A tyrosine on a helix of the target stood out at this site, facing CDR3 of a nanobody, with aliphatic side chains nearby and a polar loop leading into the helix. The target was CIC11C00000002509 from [Candida] intermedia, possibly a single domain of that protein. All structures and binding changes described here came from computation, and none was measured in the lab.

Target sequence: MDAASVRVNSTTLREFAGRIVRVVGKVESFDGASELARLNAGGPVDVLVPPGSHLEEGKIYEIIGKASVSDFKINAYSMLEVSDNTNLDVANKLATYVQKVPELFYST

Starting nanobody: QVQLQESGGGLVQAGGSLRLSCVASGRILSSDLMVWFRQAPGKERKFVAAINDKGTLYAESVKGRFTISRDNAKNTVHLQMNSLKPEDTAVYYCHSFTDDGSEHYWGKGTQVTVSS

Numbering ran sequentially along each chain, without an antibody scheme. In the starting model, the binder's CDR3 met the target's Tyr97, Val98 and Val101 and formed a salt bridge to its Lys93. CDR2 hydrogen-bonded to the target's Asn87 and Asp89, while framework residues covered its Leu94 and Leu104. Every substitution was made in the binder, and each candidate was built from and compared with the current lead, initially the starting design.

Predicted binding after G101E, in CDR3, was reduced. The glycine had only grazed the target's Tyr97, whereas the glutamate packed against its Thr96. The binder's Phe37 and His95 gained contacts with Tyr97, but its Thr56 and Asp99 lost backbone hydrogen bonds and its Phe97 left the target's Val101. Those losses may have outweighed the gains, and the starting design was kept.

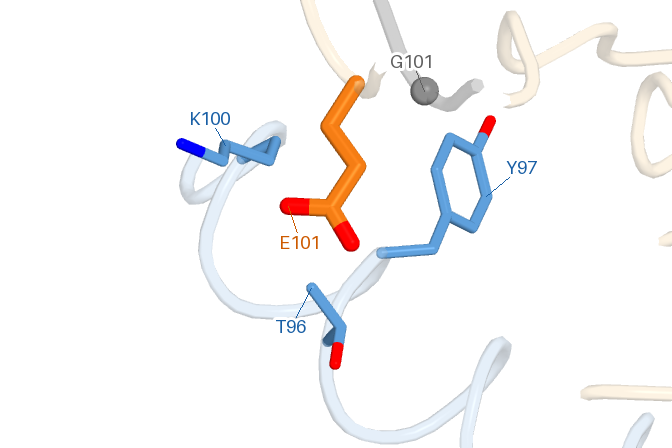
G101E beside the target's Thr96, Tyr97 and Lys100, with the old side chain gray, the new one orange and target residues blue. In every panel, a dashed line is a polar contact in that particular model; the text follows the consensus of the predictions, so the two can differ.

Compared with the current lead, the candidate carrying I51M in CDR2 showed a gain in predicted affinity. Isoleucine had made no consistent target contact, and the longer, more flexible methionine just reached the target's Val90. The binder's Trp106 meanwhile lost contact with the target's Leu104, so the contacts hardly explained the gain. Met51 was carried forward.

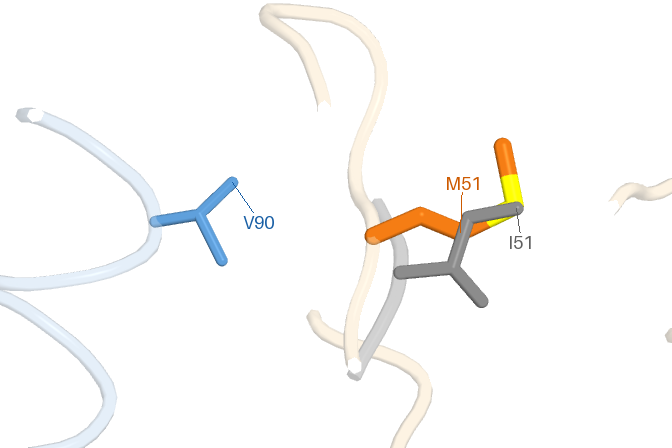
I51M near the target's Val90.

Introducing G55K and L57F into CDR2 sharply lowered predicted affinity. Gly55 had lain lightly against the target's Asn87 and Val90, and Leu57 had packed on its Val90 and Ala91. The candidate could not be placed reliably on the target, so neither substitution could be judged separately, and both were dropped.

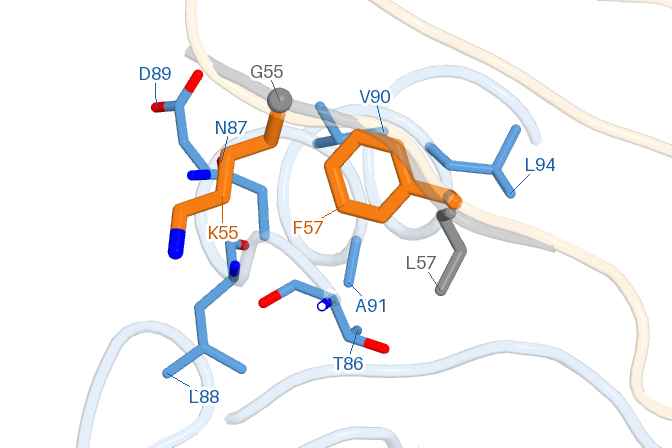
G55K and L57F laid onto the earlier design's pose, near the target's Asn87, Val90 and Ala91.

L57F together with H95Q in CDR3 was evaluated next, and the prediction was favorable. Phenylalanine kept the leucine's contacts with the target's Val90 and Ala91 and extended them to Val24, Thr86 and Leu94, a largely nonpolar patch suited to a broad ring. Position 95 traded a faint contact with the target's Leu104 for faint ones with Val101 and Phe105. The added packing probably outweighed a new close approach between the binder's Lys54 and the target's like-charged Lys93, though the substitutions were not separated. Both entered the current lead, casting suspicion on G55K in the previous candidate.

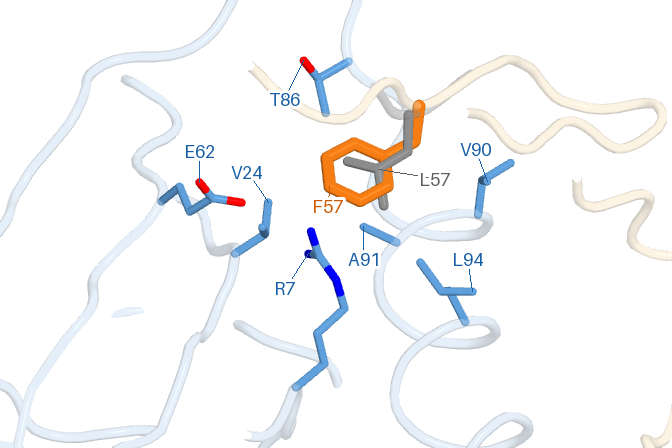
L57F among the target's Val24, Thr86, Val90, Ala91 and Leu94.

Modelled binding under N52R in CDR2 and Q95P in CDR3 was impaired. Asn52 had hydrogen-bonded to the target's Asp89, but arginine instead lay against its Lys93, bringing positive charges together. Proline made no lasting target contact and may have strained the local backbone. The binder also lost the Lys54 backbone bond to the target's Asn87, along with some packing by Leu33 and Phe47. The pair was discarded.

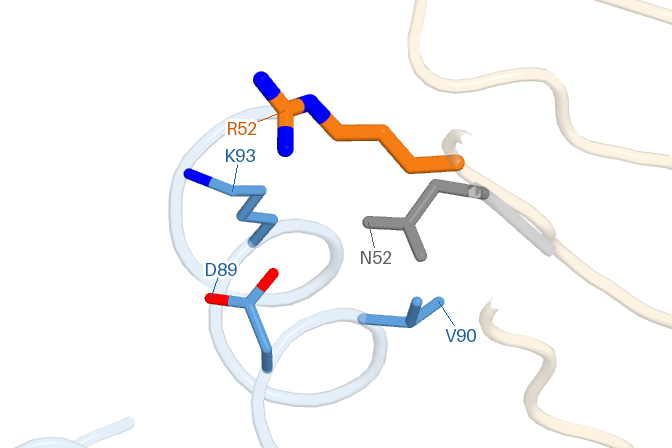
N52R beside the target's Asp89, Val90 and Lys93.

Introduced into the current lead, L33F in CDR1 and D100S in CDR3 produced a large loss in predicted binding. Leu33 had rested against the target's Val90, Lys93 and Tyr97, while Asp100 had only brushed Tyr97. No dependable pose emerged. A ring may have crowded the helix, but the serine's share was unknown, and neither was kept.

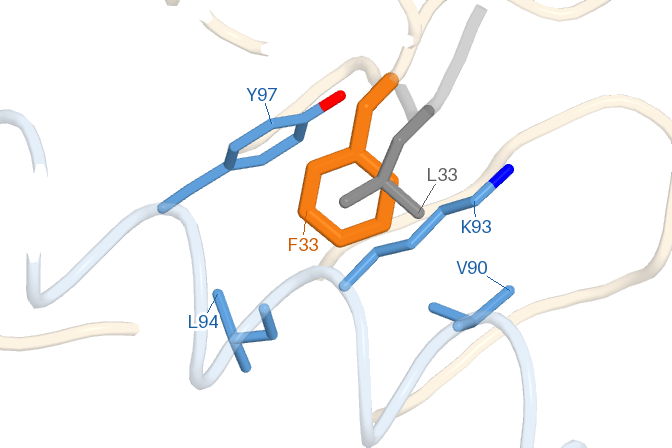
L33F beside the target's Val90, Lys93, Leu94 and Tyr97.

Predicted binding after F57S was greatly reduced. Of the target patch that the CDR2 ring had covered, serine reached only Val90, and the binder's Leu33 lost its own contact with that valine. This lone substitution showed that Phe57 mattered in the model, most likely by burying nonpolar surface. Phe57 stayed.

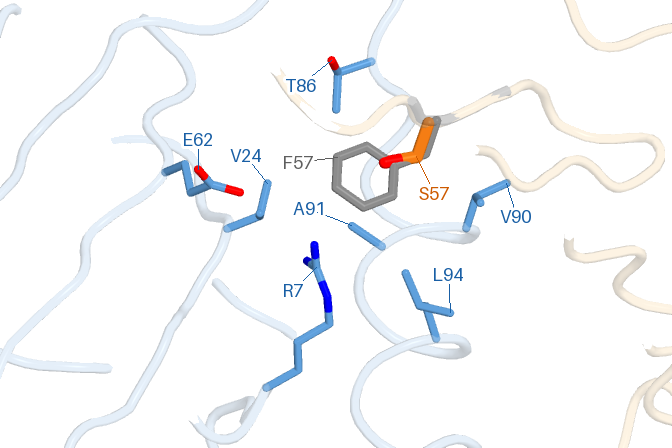
F57S facing the target's Val24, Thr86, Val90, Ala91 and Leu94.

Relative to the current lead, the candidate with G55Q and G101D showed a large loss of predicted affinity. Gly55 in CDR2 had sat close to the target's Asn87 and Val90, and Gly101 in CDR3 had made a backbone hydrogen bond to its Lys100. Replacing glycines adds bulk and restricts the backbone, which could have disturbed either loop. The pose was too uncertain to tell, and both glycines were retained.

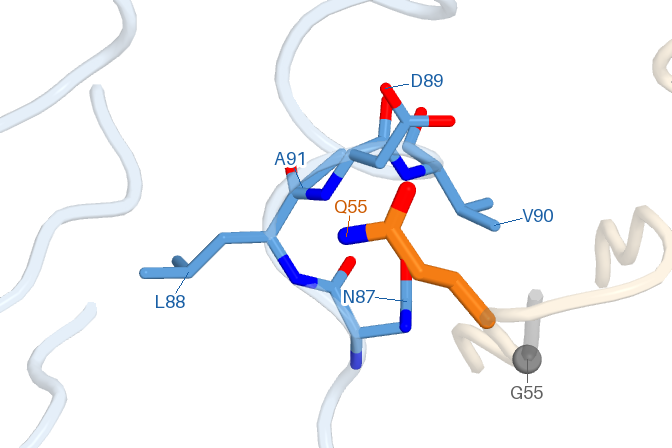
G55Q laid onto the earlier design's pose, near the target's Asn87, Asp89 and Val90.

Introducing M51Q and F57V into CDR2 lowered expected affinity substantially. Glutamine skimmed the target's Val90 much as methionine had. Valine packed on the target's Val90 and Ala91 but fell short of Val24, Thr86 and Leu94, suggesting that position 57 needed reach as well as hydrophobicity. The current lead was unchanged.

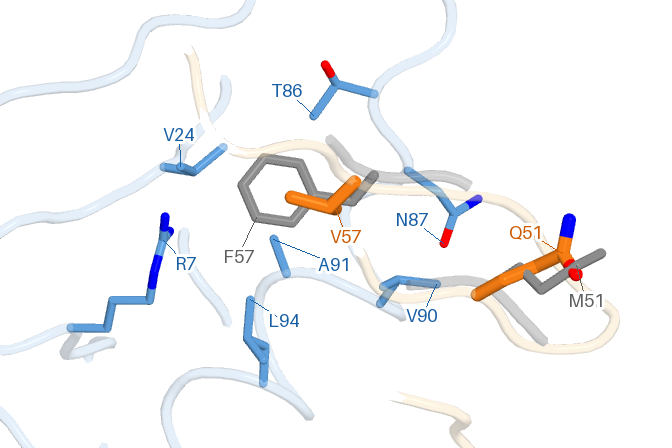
M51Q and F57V near the target's Val24, Thr86, Val90, Ala91 and Leu94.

The computed effect of L33M in CDR1 with T56N in CDR2 was strongly unfavorable. Methionine kept the target's Lys93 and Tyr97 but exchanged Val90 for Leu94. Asparagine preserved the main-chain hydrogen bond to the target's Asn87, and the binder's Phe37 gained contact with the target's Leu104. These modest shifts did not account for so large a drop, and the pair was set aside.

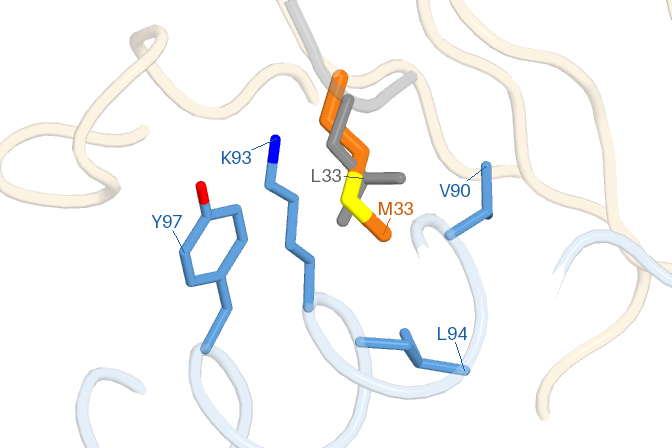
L33M beside the target's Val90, Lys93, Leu94 and Tyr97.

Predicted binding under G55Y and F57L was severely impaired. The pair put a bulky ring where glycine had approached the target's Asn87 and Val90, and removed the ring that had spanned its nonpolar patch. The model found no convincing placement, as with the earlier Gly55 replacements, each also accompanied by another substitution. Neither change was adopted.

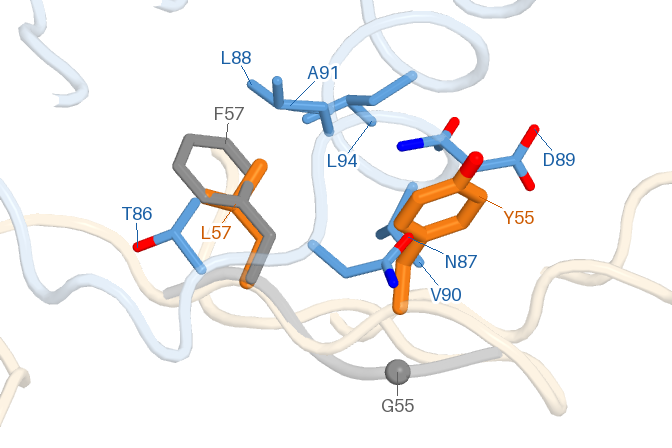
G55Y and F57L laid onto the earlier design's pose, near the target's Asn87, Val90 and Leu94.

Applied to the current lead, the reversions M51I and F57L produced a large loss in modelled binding. Isoleucine gave up the light touch on the target's Val90, and leucine covered only its Val90 and Ala91. As with serine and valine at position 57, the binder's Lys54 moved away from the target's Lys93, yet that relief evidently did not compensate. Met51 and Phe57 remained.

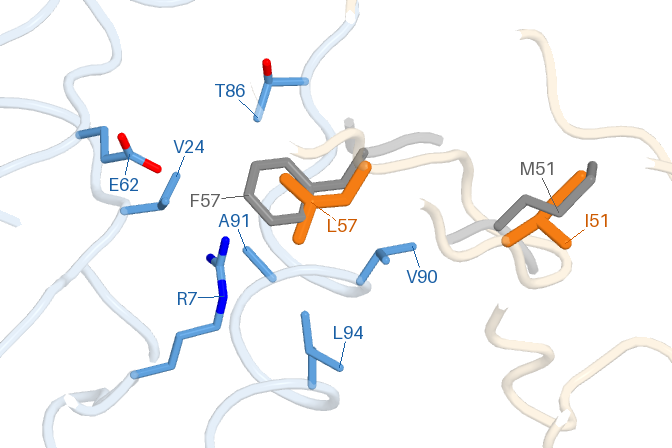
M51I and F57L near the target's Val24, Thr86, Val90, Ala91 and Leu94.

Expected binding after F57W in CDR2 and F97R in CDR3 was much reduced. The binder's Phe57 had covered the nonpolar patch, and its Phe97 had packed on the target's Tyr97. The candidate docked differently, with tryptophan on the target's Pro50 and arginine in a salt bridge with its Glu35. Either the larger ring or the new charge may have been incompatible with the original site, and both were dropped.

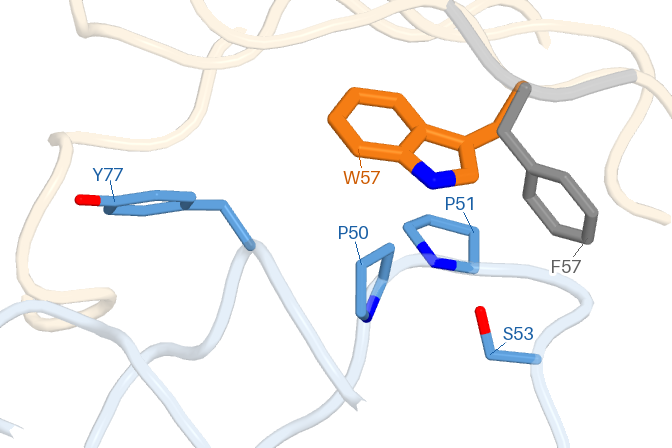
F57W near the target's Pro50, Pro51, Ser53 and Tyr77, with the old binder laid onto the new pose.

Against the current lead, the candidate carrying D99E and D100F in CDR3 showed a steep loss of predicted affinity. Glutamate kept the backbone hydrogen bond to the target's Tyr97 but lost the salt bridge to its Lys93, suggesting that side-chain length mattered as well as charge. Phenylalanine merely grazed Tyr97, as aspartate had, and the binder's Gly101 lost its bond to the target's Lys100. Both aspartates were kept.

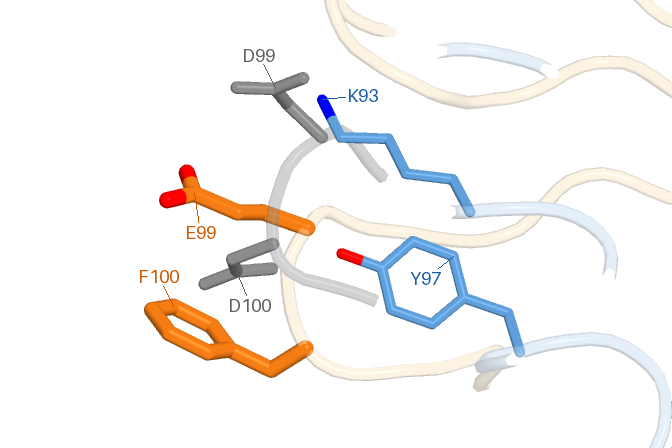
D99E and D100F near the target's Lys93 and Tyr97.

Introducing L33S in CDR1 and H104T in CDR3 lowered computed affinity markedly. Leu33 had packed along the target's helix and His104 on its Val101. Smaller polar side chains would plausibly leave both surfaces uncovered, but there was no trustworthy pose to check. The pair was not carried forward.

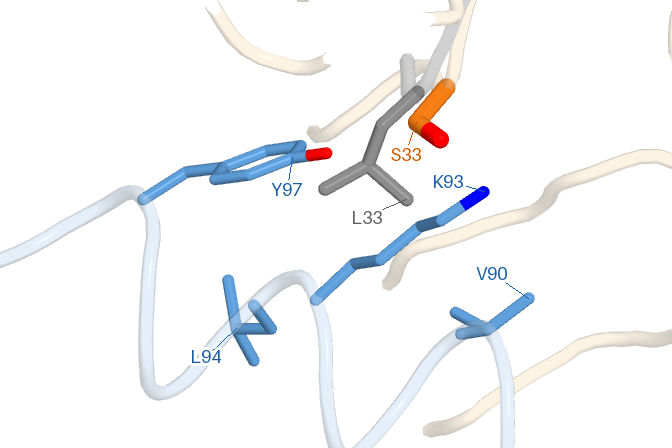
L33S laid onto the earlier design's pose, beside the target's Val90, Lys93, Leu94 and Tyr97.

M51I with N52F, both in CDR2, was evaluated, and the prediction was strongly unfavorable. Met51 had lightly touched the target's Val90, and Asn52 had hydrogen-bonded to its Asp89, which a phenylalanine side chain cannot do. The candidate settled into no reliable pose, leaving each substitution's share unresolved, and the current lead stood.

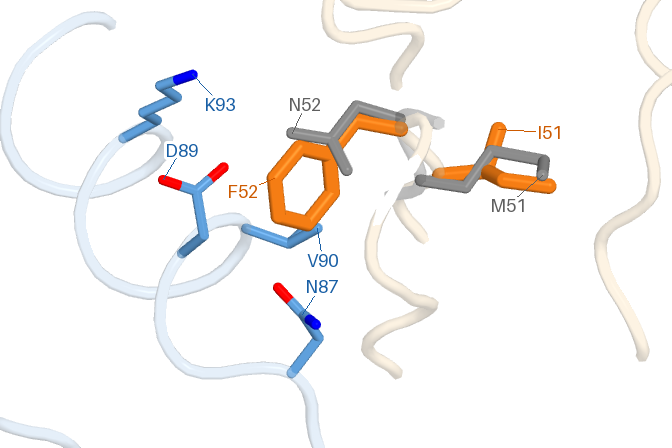
M51I and N52F laid onto the earlier design's pose, near the target's Asp89, Val90 and Lys93.

Predicted binding under T98S in CDR3 was essentially preserved. Both small hydroxyl-bearing residues made only marginal contact with the target's Tyr97. The backbone bond from the binder's Gly101 to the target's Lys100 disappeared, suggesting that it contributed little. Thr98 was retained.

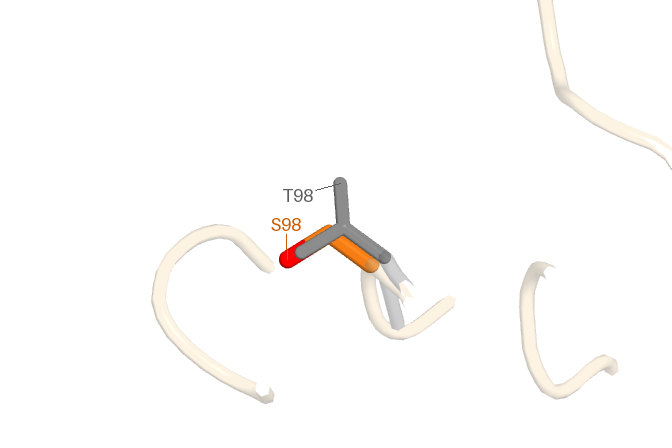
T98S, with no target residue close enough to be drawn.

Introduced into the current lead, Q95H and G101E in CDR3 produced a gain in predicted binding. Glutamine had only brushed the target's Val101 and Phe105, whereas the restored histidine packed on and hydrogen-bonded to its Tyr97. Glutamate replaced the backbone bond to the target's Lys100 with light contacts there and at Thr96. In the binder's framework, Phe37 gained packing on the target's Leu94 and Tyr97, and Arg45 formed a main-chain bond with its Leu104. The binder's Leu33 and Asp99 let go of Tyr97, and Phe47 of the target's Arg7.

Both substitutions were carried forward. His95 and Glu101 had also been together in the first candidate, which lacked Met51 and Phe57. This time the Thr56 backbone bond survived, so a better-anchored CDR2 may have made the rearrangement worthwhile.

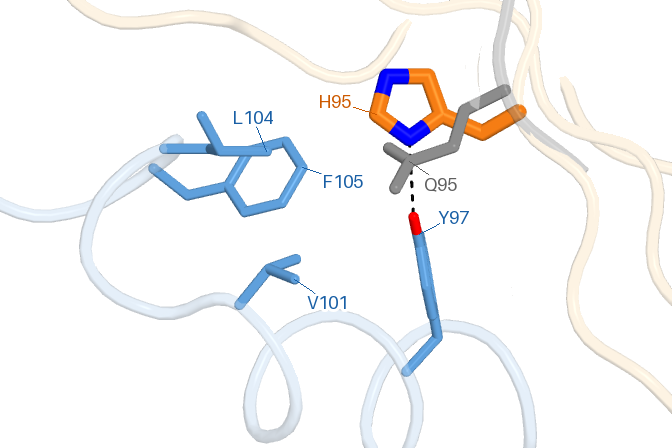
Q95H near the target's Tyr97, Val101, Leu104 and Phe105.

Predicted binding after F57E in CDR2 and Y105G in CDR3 was greatly reduced. Glutamate put a charge where the ring had covered nonpolar target surface, and glycine removed a side chain that had just touched the target's Tyr97. No credible pose was obtained. The loss fitted the other Phe57 replacements, though Y105G may have contributed, and neither was kept.

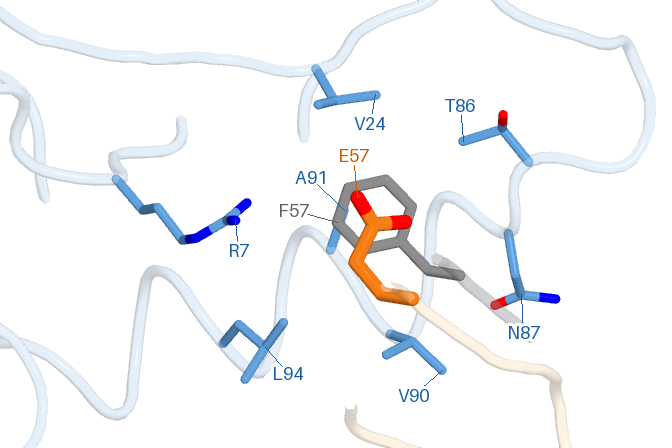
F57E facing the target's Val24, Thr86, Val90, Ala91 and Leu94.

The best design overall differed from the start by I51M, L57F and G101E. Its predicted binding was far better than that of the starting nanobody, and its interface was modelled with confidence.

Final nanobody: QVQLQESGGGLVQAGGSLRLSCVASGRILSSDLMVWFRQAPGKERKFVAAMNDKGTFYAESVKGRFTISRDNAKNTVHLQMNSLKPEDTAVYYCHSFTDDESEHYWGKGTQVTVSS

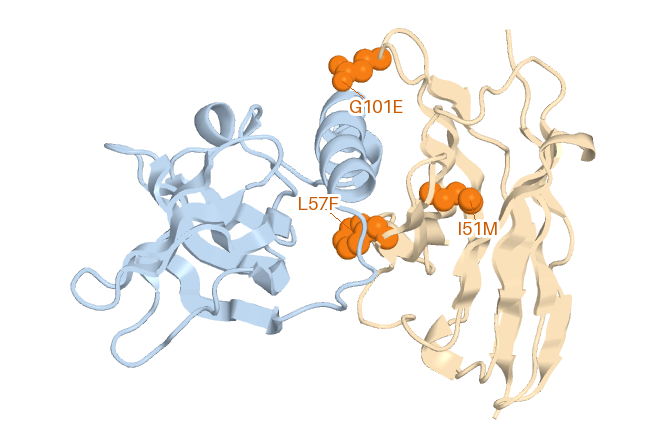
The final complex, with the target pale blue, the binder pale orange and the side chains that differ from the start as orange spheres.

The predictions most clearly favored phenylalanine at binder position 57, spanning the target's Val24, Thr86, Val90, Ala91 and Leu94. Around it they favored Met51, a side-chain-free Gly55, Asn52 as a neutral hydrogen-bond partner for the target's Asp89, and backbone bonds from positions 54 and 56 to its Asn87. Along the helix, the preferred binder offered Leu33 to the target's Val90 and Lys93, and the short acid Asp99 to that lysine. It surrounded the target's Tyr97 with the rings of Phe37, His95, Phe97 and His104, while framework Arg45 and Trp106 held the target's Leu104. Glu101 was favored only in a design that already had Met51 and Phe57.

The predictions argued against smaller or polar residues at binder position 57. On the weaker evidence of paired substitutions, they also argued against any added side chain at 55, bulk or positive charge at 52, a longer acid at 99, and replacing Leu33 or the rings at 57, 97 and 104.